# A nanobody against ribosomal protein uL18

Target, bacterial large ribosomal subunit protein uL18: MPSQKVQAKNRRHQRSIGRMHGTVDKPRLVIYRSNTAMYAQLIDDNTGKALAAASDMKMKSGTKMEKAKNVGTDLAKKALEAKITTCVFDRNGLKYHGRVKAVAEGAREGGLKF

Starting binder, a nanobody: EVQLVESGGGLVKPGGSLRLSCAASYFTVRTNVMAWFRQAPGKEREFVSAILPGGFTPYADSVKGRFTISRDNAKNSLYLQMNSLRAEDTAVYYCAADFLGDKPDSPSSYDVWGQGTLVTVSS

A model of the two together, with the target as the first chain:
Amino acid sequence: MPSQKVQAKNRRHQRSIGRMHGTVDKPRLVIYRSNTAMYAQLIDDNTGKALAAASDMKMKSGTKMEKAKNVGTDLAKKALEAKITTCVFDRNGLKYHGRVKAVAEGAREGGLKF
Amino acid sequence: EVQLVESGGGLVKPGGSLRLSCAASYFTVRTNVMAWFRQAPGKEREFVSAILPGGFTPYADSVKGRFTISRDNAKNSLYLQMNSLRAEDTAVYYCAADFLGDKPDSPSSYDVWGQGTLVTVSS
């Protein structure tokens, strides 16, 4: 049985999703990181599908910070090819520094506005 | 109450296949990071696979090419198709959900866990 702490966390998460809603015209930018890779996605919350996505899973060179910035620029390139120029950045509780900041800065340098 | 319930475990011969299911209640699988982990006797719980809301599906190297994670948003369920099973795949398999975290391959990131379903691969 999930604890009250877990249930309260789920309720806060559901409220946050409702306020930070991505659309086709202004999708939600979400960043995930694993031990082996960074992932960035532009999500249309009406369909639950990614309109653009990038990761560093196959990048062979560079520091983790350099690869994270390239994830951002790759995401922006794919977004612009799909005619998406703006997004809303969902930090999802992440601190804005390190690789998360690098992805966001790469996306901005690549032409996404947020 | 928030809940995950696994099913589909059992005994299978090497080279066989199983499909695990995980039903979620009181939260949506589409909008959260969902994952499978497994724990063999005497070992730590290890990452198997995750599915991110936008569709990326990271896999542990040991299962790549043999296992496929998926979800069915209409049934609010998560699946793990396991093919070409080996003795080392024997473990209790756990479904997990991460509401606010950012590390899909870390067990400490996950907020909700199922009770587990046993998979035994044996002659």

The site spanned a target helix bearing Lys9, Asn10 and His13, strands bearing Tyr32, Arg33, Tyr39 and Gln41, and a loop containing Ser34 and Asn35. Of the binder's three recognition loops, CDR1 reached both helix and strands, CDR2 lay on the strands, and CDR3 ran from the helix to the Ser34 loop. Numbering is sequential along each chain and follows no antibody scheme.

None of these binders was made or assayed; all structures and binding outcomes were computed. Each round was compared with the reference, the best design up to that point.

## Round 1: Leu52 to Met

Following Leu52 to Met, the complex was predicted to be less stable. In CDR2, leucine had rested against target Tyr32 and Tyr39. A longer, more flexible chain may have suited those rings less well, but the variant gave no reliable pose to check. Leucine stayed.

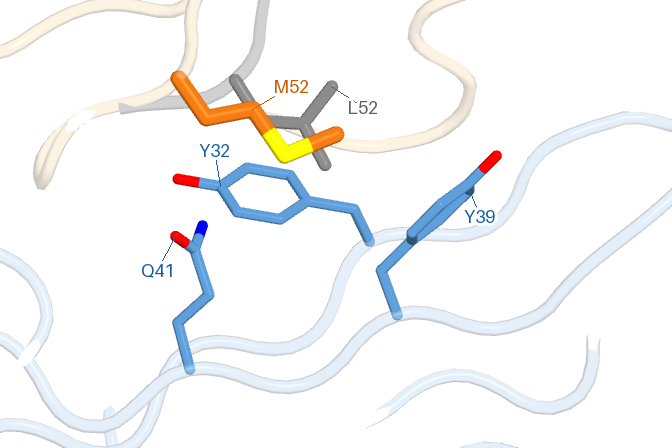
Leu52 to Met beside target Tyr32, Tyr39 and Gln41, with the old side chain gray, the new one orange and target residues blue. Only one of the repeated predictions is pictured each time, with dashes for its possible hydrogen bonds; the text counts only contacts that most of the models share.

## Round 2: Lys103 to Asp and Asp105 to Asn

After Lys103 to Asp and Asp105 to Asn, the binder was expected to hold the target more loosely than the reference did. In CDR3, Lys103 had touched target Arg33, while Asp105 lay against target Ser34 and Asn35, hydrogen-bonding to the latter's backbone. Both substitutions altered charge, but with the variant's placement uncertain, neither could be singled out. Both were dropped.

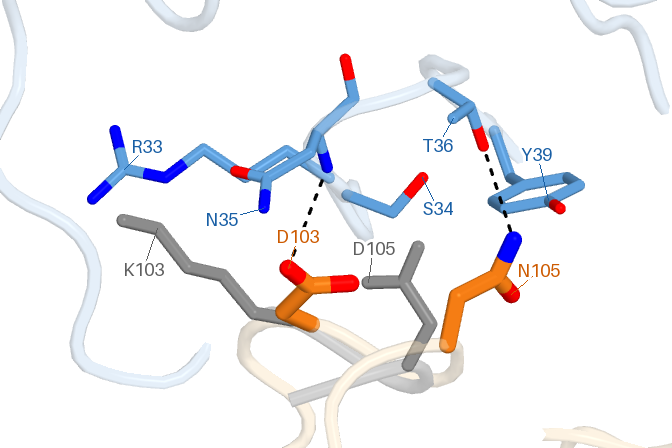
Lys103 to Asp and Asp105 to Asn near target Arg33, Ser34 and Asn35.

## Round 3: Gly54 to Leu and Leu100 to Gly

In predicted binding, Gly54 to Leu with Leu100 to Gly was a step backward. The backbone of CDR2 Gly54 had hydrogen-bonded to target Gln41, and CDR3 Leu100 had leaned on target Lys9 and His13. No dependable structure emerged to explain the result, and the reference stood.

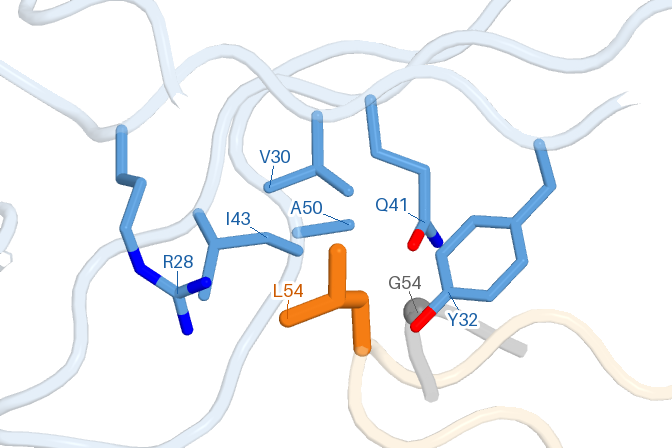
Gly54 to Leu near target Tyr32, Gln41 and Ile43.

## Round 4: Pro104 to Ile

The Pro104 to Ile variant was compared with the reference, and its computed binding was judged far better. At this CDR3 position, proline had touched only target Ser34. Isoleucine also reached target Tyr32 and Tyr39 and formed a backbone-to-backbone hydrogen bond with target Arg33. Unlike proline, it has an amide hydrogen to donate, and its branched hydrocarbon suits aromatic faces. These gains apparently outweighed the contacts lost from binder Val2 to target Asn10 and binder Gly101 to target Asn92. The variant became the reference.

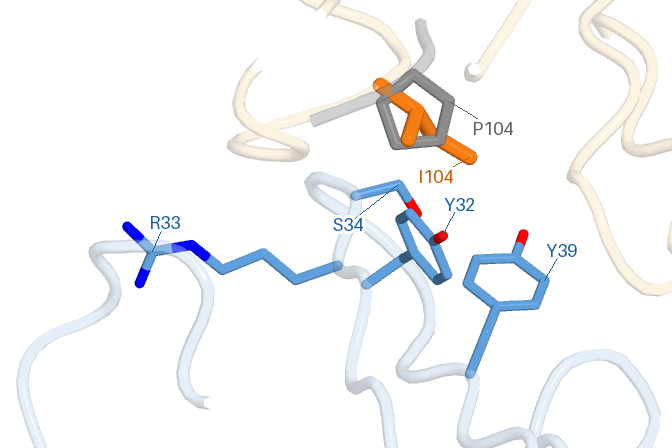
Pro104 to Ile with target Tyr32, Arg33, Ser34 and Tyr39.

## Round 5: Arg30 to Leu and Leu52 to Ile

Once the binder acquired Arg30 to Leu and Leu52 to Ile, the modelled complex was less stable. In CDR1, Leu30 still touched target Gly48 but lacked arginine's hydrogen bond to the target Thr47 backbone. Ile52 still met both target tyrosines. The missing bond was a plausible cause, though the altered branching could also have mattered. Neither substitution was kept.

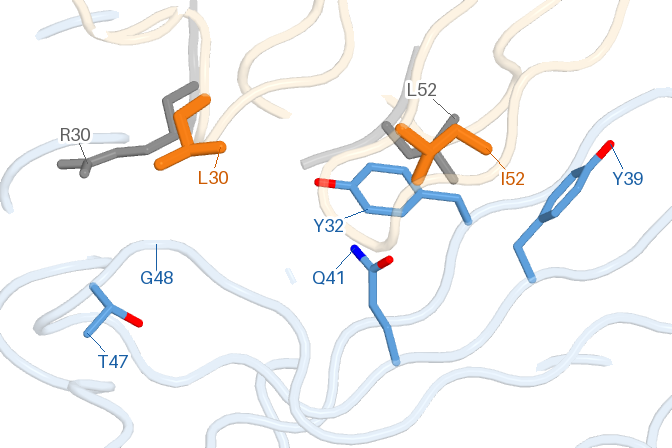
Arg30 to Leu and Leu52 to Ile with target Tyr32, Tyr39, Thr47 and Gly48.

## Round 6: Leu100 to Gly

For Leu100 to Gly alone, the prediction was that binding improved. In the current reference, leucine had contacted target Lys9 and hydrogen-bonded through its backbone to target Asn92; glycine only grazed them. Binder Phe99 lost its backbone bond to target His13 but reached target Val6, while binder Leu52 and Phe56 gained contacts with target Gln41 and Met57, respectively. Glycine's flexibility may have let the loops settle differently. It was carried forward, and the result cast suspicion on Leu54 in round 3, although the background differed.

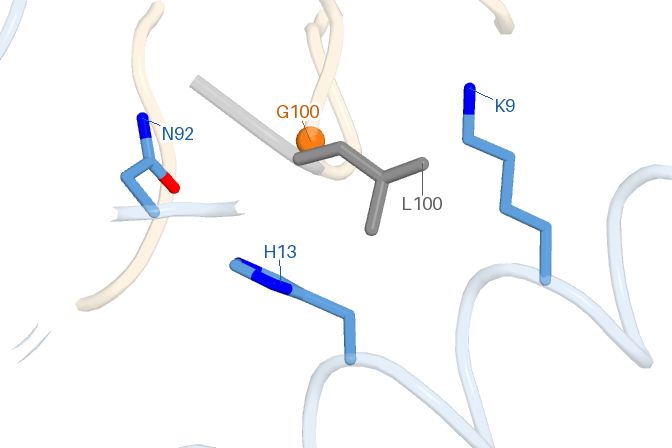
Leu100 to Gly near target Lys9, His13 and Asn92.

## Round 7: Phe27 to Leu and Phe56 to Lys

Following Phe27 to Leu and Phe56 to Lys, the complex was predicted to be far less stable. CDR1 Phe27 had merely brushed target Asn10, whereas CDR2 Phe56 had covered a broad target patch including Tyr39, Gln41 and Met57. Trading that ring for a charged chain seemed the likelier cause, but no trustworthy pose was obtained. The pair was discarded.

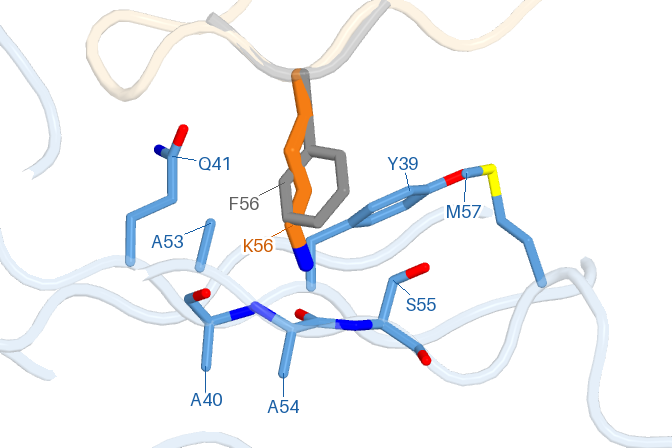
Phe56 to Lys, laid onto the earlier pose, with target Tyr39, Gln41 and Met57.

## Round 8: Val33 to Trp

After Val33 to Trp, the binder was expected to grip the target far more loosely. Either CDR1 side chain touched target Tyr32. With tryptophan, despite new contacts elsewhere, binder Leu52 parted from target Tyr39 and Gln41, and binder Pro53 from target Tyr32. The large indole probably crowded CDR2. Valine was retained.

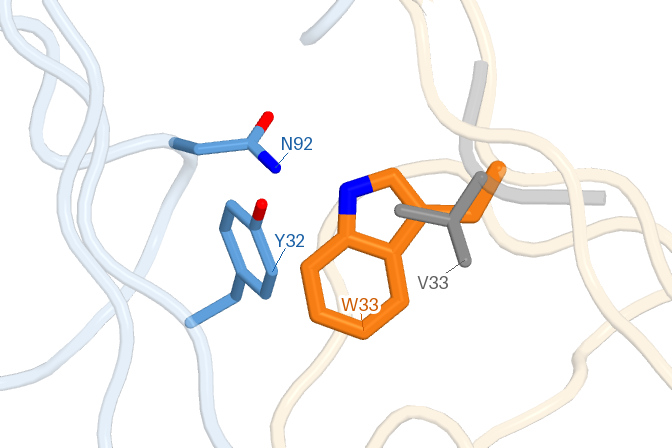
Val33 to Trp with target Tyr32 and Asn92.

## Round 9: Ile104 to Asp

In computed binding, Ile104 to Asp was a large step backward. Aspartate formed a salt bridge with target Arg33, but gave up the backbone bond and the packing on target Tyr32, Ser34 and Tyr39, and the binder shifted. An ion pair was apparently a poor exchange for nonpolar cover of the rings. Isoleucine stayed.

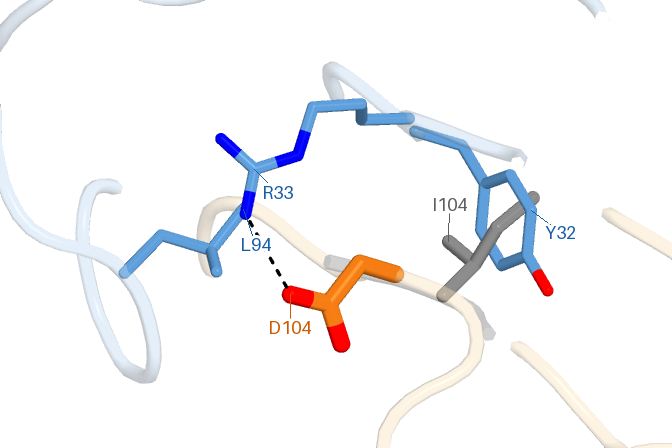
Ile104 to Asp, with the old binder laid onto the new pose, near target Tyr32, Arg33 and Leu94.

## Round 10: Phe27 to Leu and Asn32 to Tyr

When Phe27 to Leu with Asn32 to Tyr was assessed against the reference, its predicted binding was worse. CDR1 Asn32 had hydrogen-bonded to target His13; tyrosine instead rested on that histidine and bonded to target Gln14. Leu27 made no lasting contact, and binder Phe99 lost touch with target Val6 and Lys9. The added ring may have disturbed the fit along the helix, though its effect was not isolated. The reference was unchanged.

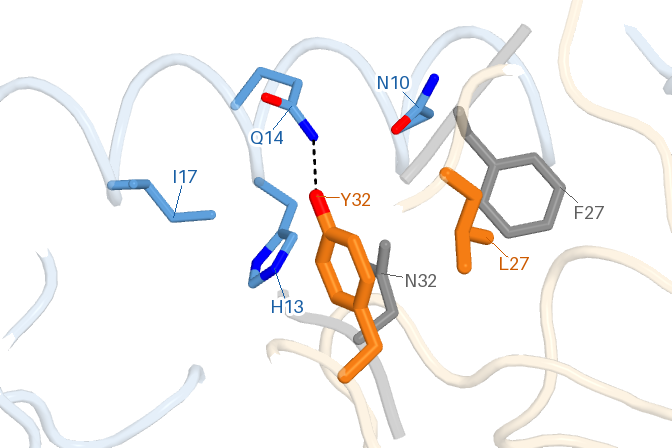
Phe27 to Leu and Asn32 to Tyr with target Asn10, His13 and Gln14.

## Round 11: Arg30 to Ser and Thr31 to Ser

With Arg30 to Ser and Thr31 to Ser in the binder, the modelled complex was less stable. In the reference, Arg30 had hydrogen-bonded to the target Asp45 backbone, and Thr31 to target Gln14. Both bonds vanished, as did that from binder Asn32 to target His13. The serines only skimmed target Gly48, suggesting that polarity without the original reach and shape was insufficient. They were not adopted.

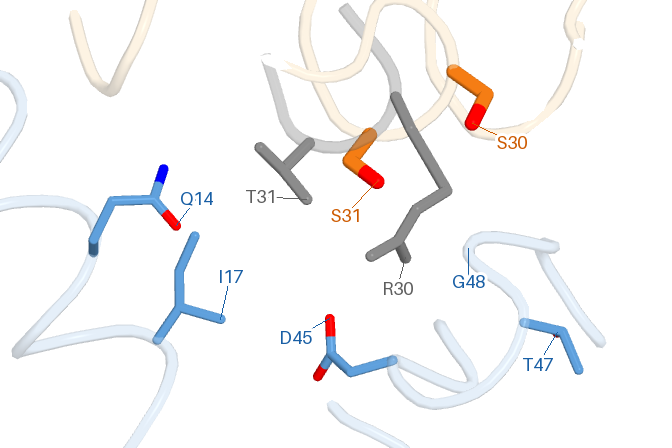
Arg30 to Ser and Thr31 to Ser with target Gln14, Asp45 and Gly48.

## Round 12: Ile104 to Ala

For Ile104 to Ala, the upshot was that predicted binding deteriorated sharply. Alanine preserved the backbone bond to target Arg33 but could not reach target Tyr32, Ser34 or Tyr39. This implied that much of isoleucine's value lay in side-chain packing. The reference stood.

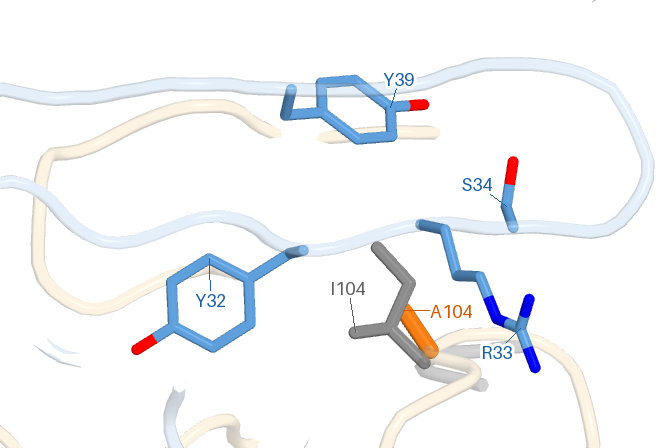
Ile104 to Ala with target Tyr32, Arg33, Ser34 and Tyr39.

## Round 13: Pro53 to Val and Tyr59 to Pro

Following Pro53 to Val and Tyr59 to Pro, the complex was predicted to be more stable. In CDR2, Pro53 had touched target Tyr32, whereas valine met target Ile43, an aliphatic partner. Neither residue at binder position 59 made persistent target contact. The hydrophobic pairing, a stiffer backbone at Pro59, or both may have offset the contacts lost from binder Leu52 to target Gln41 and binder Phe56 to target Ser55. Both substitutions entered the reference.

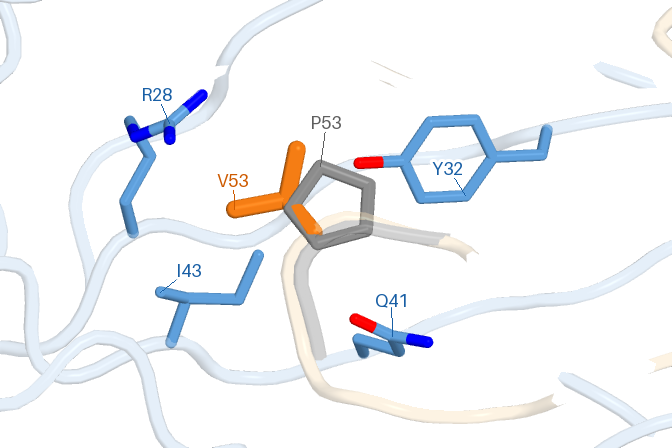
Pro53 to Val with target Tyr32, Gln41 and Ile43.

## Round 14: Tyr26 to Pro

After Tyr26 to Pro, the binder was expected to hold on more loosely. By then, this CDR1 tyrosine only grazed target Asn10, and proline made no regular contact. So small a change hardly explained the outcome; proline may have constrained the loop unfavorably. Tyrosine remained.

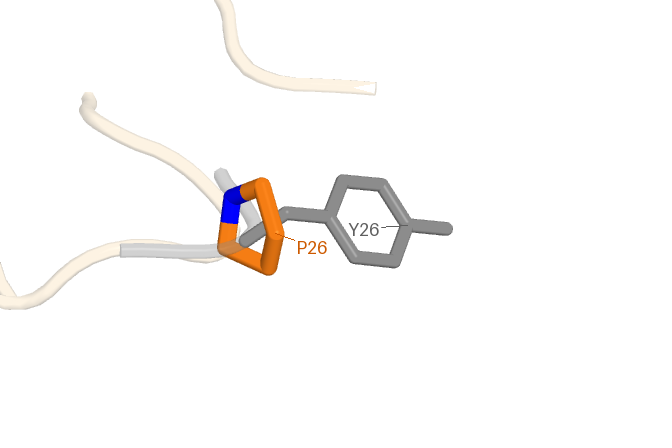
Tyr26 to Pro, with no target residue near enough to be drawn.

## Round 15: Phe99 to Asn and Ile104 to Leu

In modelled binding, Phe99 to Asn with Ile104 to Leu was a setback. Phe99 had lain along target Val6, Lys9, Asn10 and His13; asparagine offered only a backbone hydrogen bond to target Arg15. Leu104 kept isoleucine's contacts except target Ser34. The binder also shifted. Losing the ring was plausibly the greater cost, but the substitutions were not separated, and neither was kept.

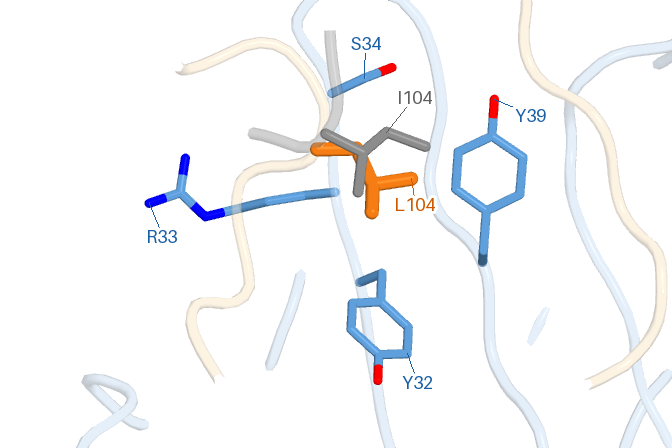
Ile104 to Leu with target Tyr32, Arg33, Ser34 and Tyr39.

## Round 16: Leu52 to Gly and Asp105 to Arg

The variant combining Leu52 to Gly and Asp105 to Arg was weighed against the reference, and its computed binding was far worse. Glycine removed the side chain that had met target Tyr32 and Tyr39, while arginine brought bulk and reversed charge beside target Ser34 and Asn35. Either could have been responsible, and the variant could not be placed with confidence. It was set aside.

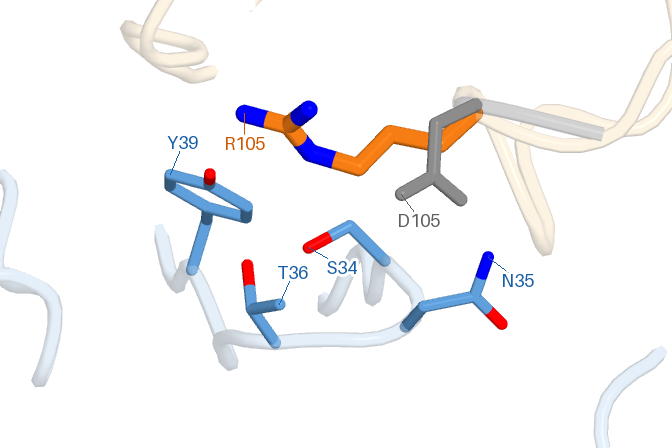
Asp105 to Arg, laid onto the earlier pose, near target Ser34, Asn35 and Thr36.

## Round 17: Gly54 to Ile

Once the binder acquired Gly54 to Ile, the complex was predicted to be much less stable. Isoleucine kept the backbone bond to target Gln41 and added packing on target Ile43, Gly48, Lys49 and Ala50. Among other changes, however, binder Arg30, Phe56 and Asp102 lost contact with target Asp45, Tyr39 and Leu94, respectively. Making room for a side chain apparently disrupted the wider interface. Glycine stayed.

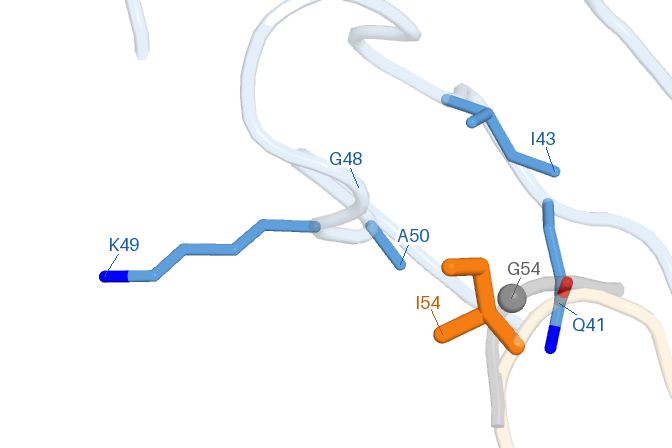
Gly54 to Ile with target Gln41, Ile43, Gly48, Lys49 and Ala50.

## Round 18: Asp111 to Trp

For Asp111 to Trp, the prediction was that binding deteriorated greatly. This CDR3 aspartate had lain against target Lys9 and formed a salt bridge with it. Tryptophan found no steady partner, so the lost charge pairing was the probable cause. Aspartate was retained.

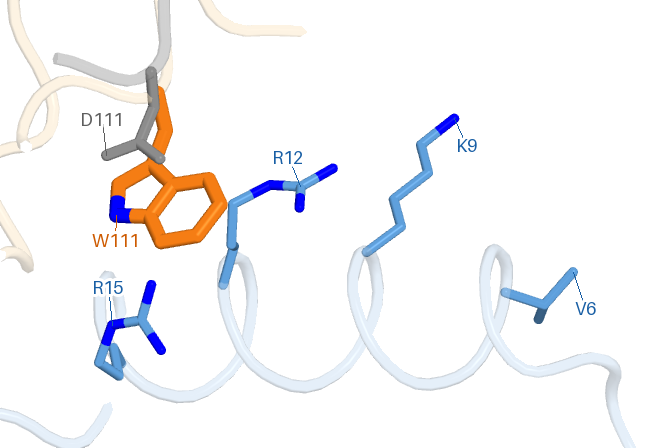
Asp111 to Trp near target Val6, Lys9, Arg12 and Arg15.

## The final design

The best design, from round 13, carried Pro53 to Val, Tyr59 to Pro, Leu100 to Gly and Pro104 to Ile. It was predicted to bind far better than the start, with a confidently modelled interface.

Final sequence: EVQLVESGGGLVKPGGSLRLSCAASYFTVRTNVMAWFRQAPGKEREFVSAILVGGFTPPADSVKGRFTISRDNAKNSLYLQMNSLRAEDTAVYYCAADFGGDKIDSPSSYDVWGQGTLVTVSS

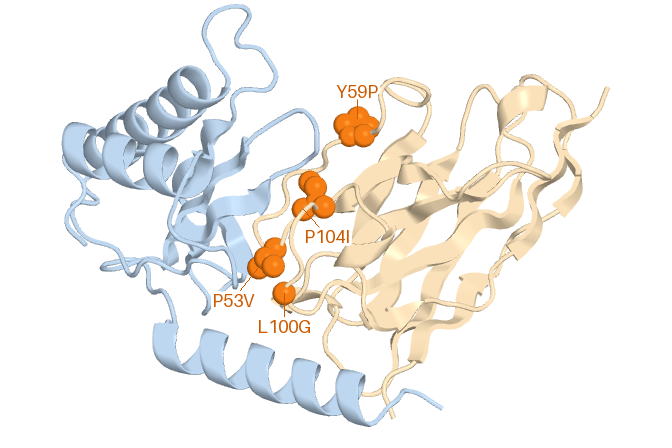
The whole final complex, with the target pale blue, the binder pale orange and side chains that differ from the start as orange spheres.

## What the target wants from a binder

On the target's strands, the predictions favored fitted hydrophobic cover of Tyr32 and Tyr39. Binder Ile104 was the clearest case, combining a sizeable nonpolar side chain with a backbone bond to target Arg33. Binder Val33, Leu52 and Phe56 shared this surface, and Val53 and Pro59 were favored as a pair.

Along the target helix, they favored acidic Asp111 opposite target Lys9 and flexible Gly100 in the binder. Paired substitutions gave less direct support to the binder's aromatic Phe99 and its hydrogen-bonding Arg30, Asn32 and Asp105.

The predictions disfavored bulk at binder positions 33 and 54, proline at 26, tryptophan at 111, and proline, alanine or aspartate at 104. New contacts appeared to be of little use when they displaced the packing on the target's two tyrosines.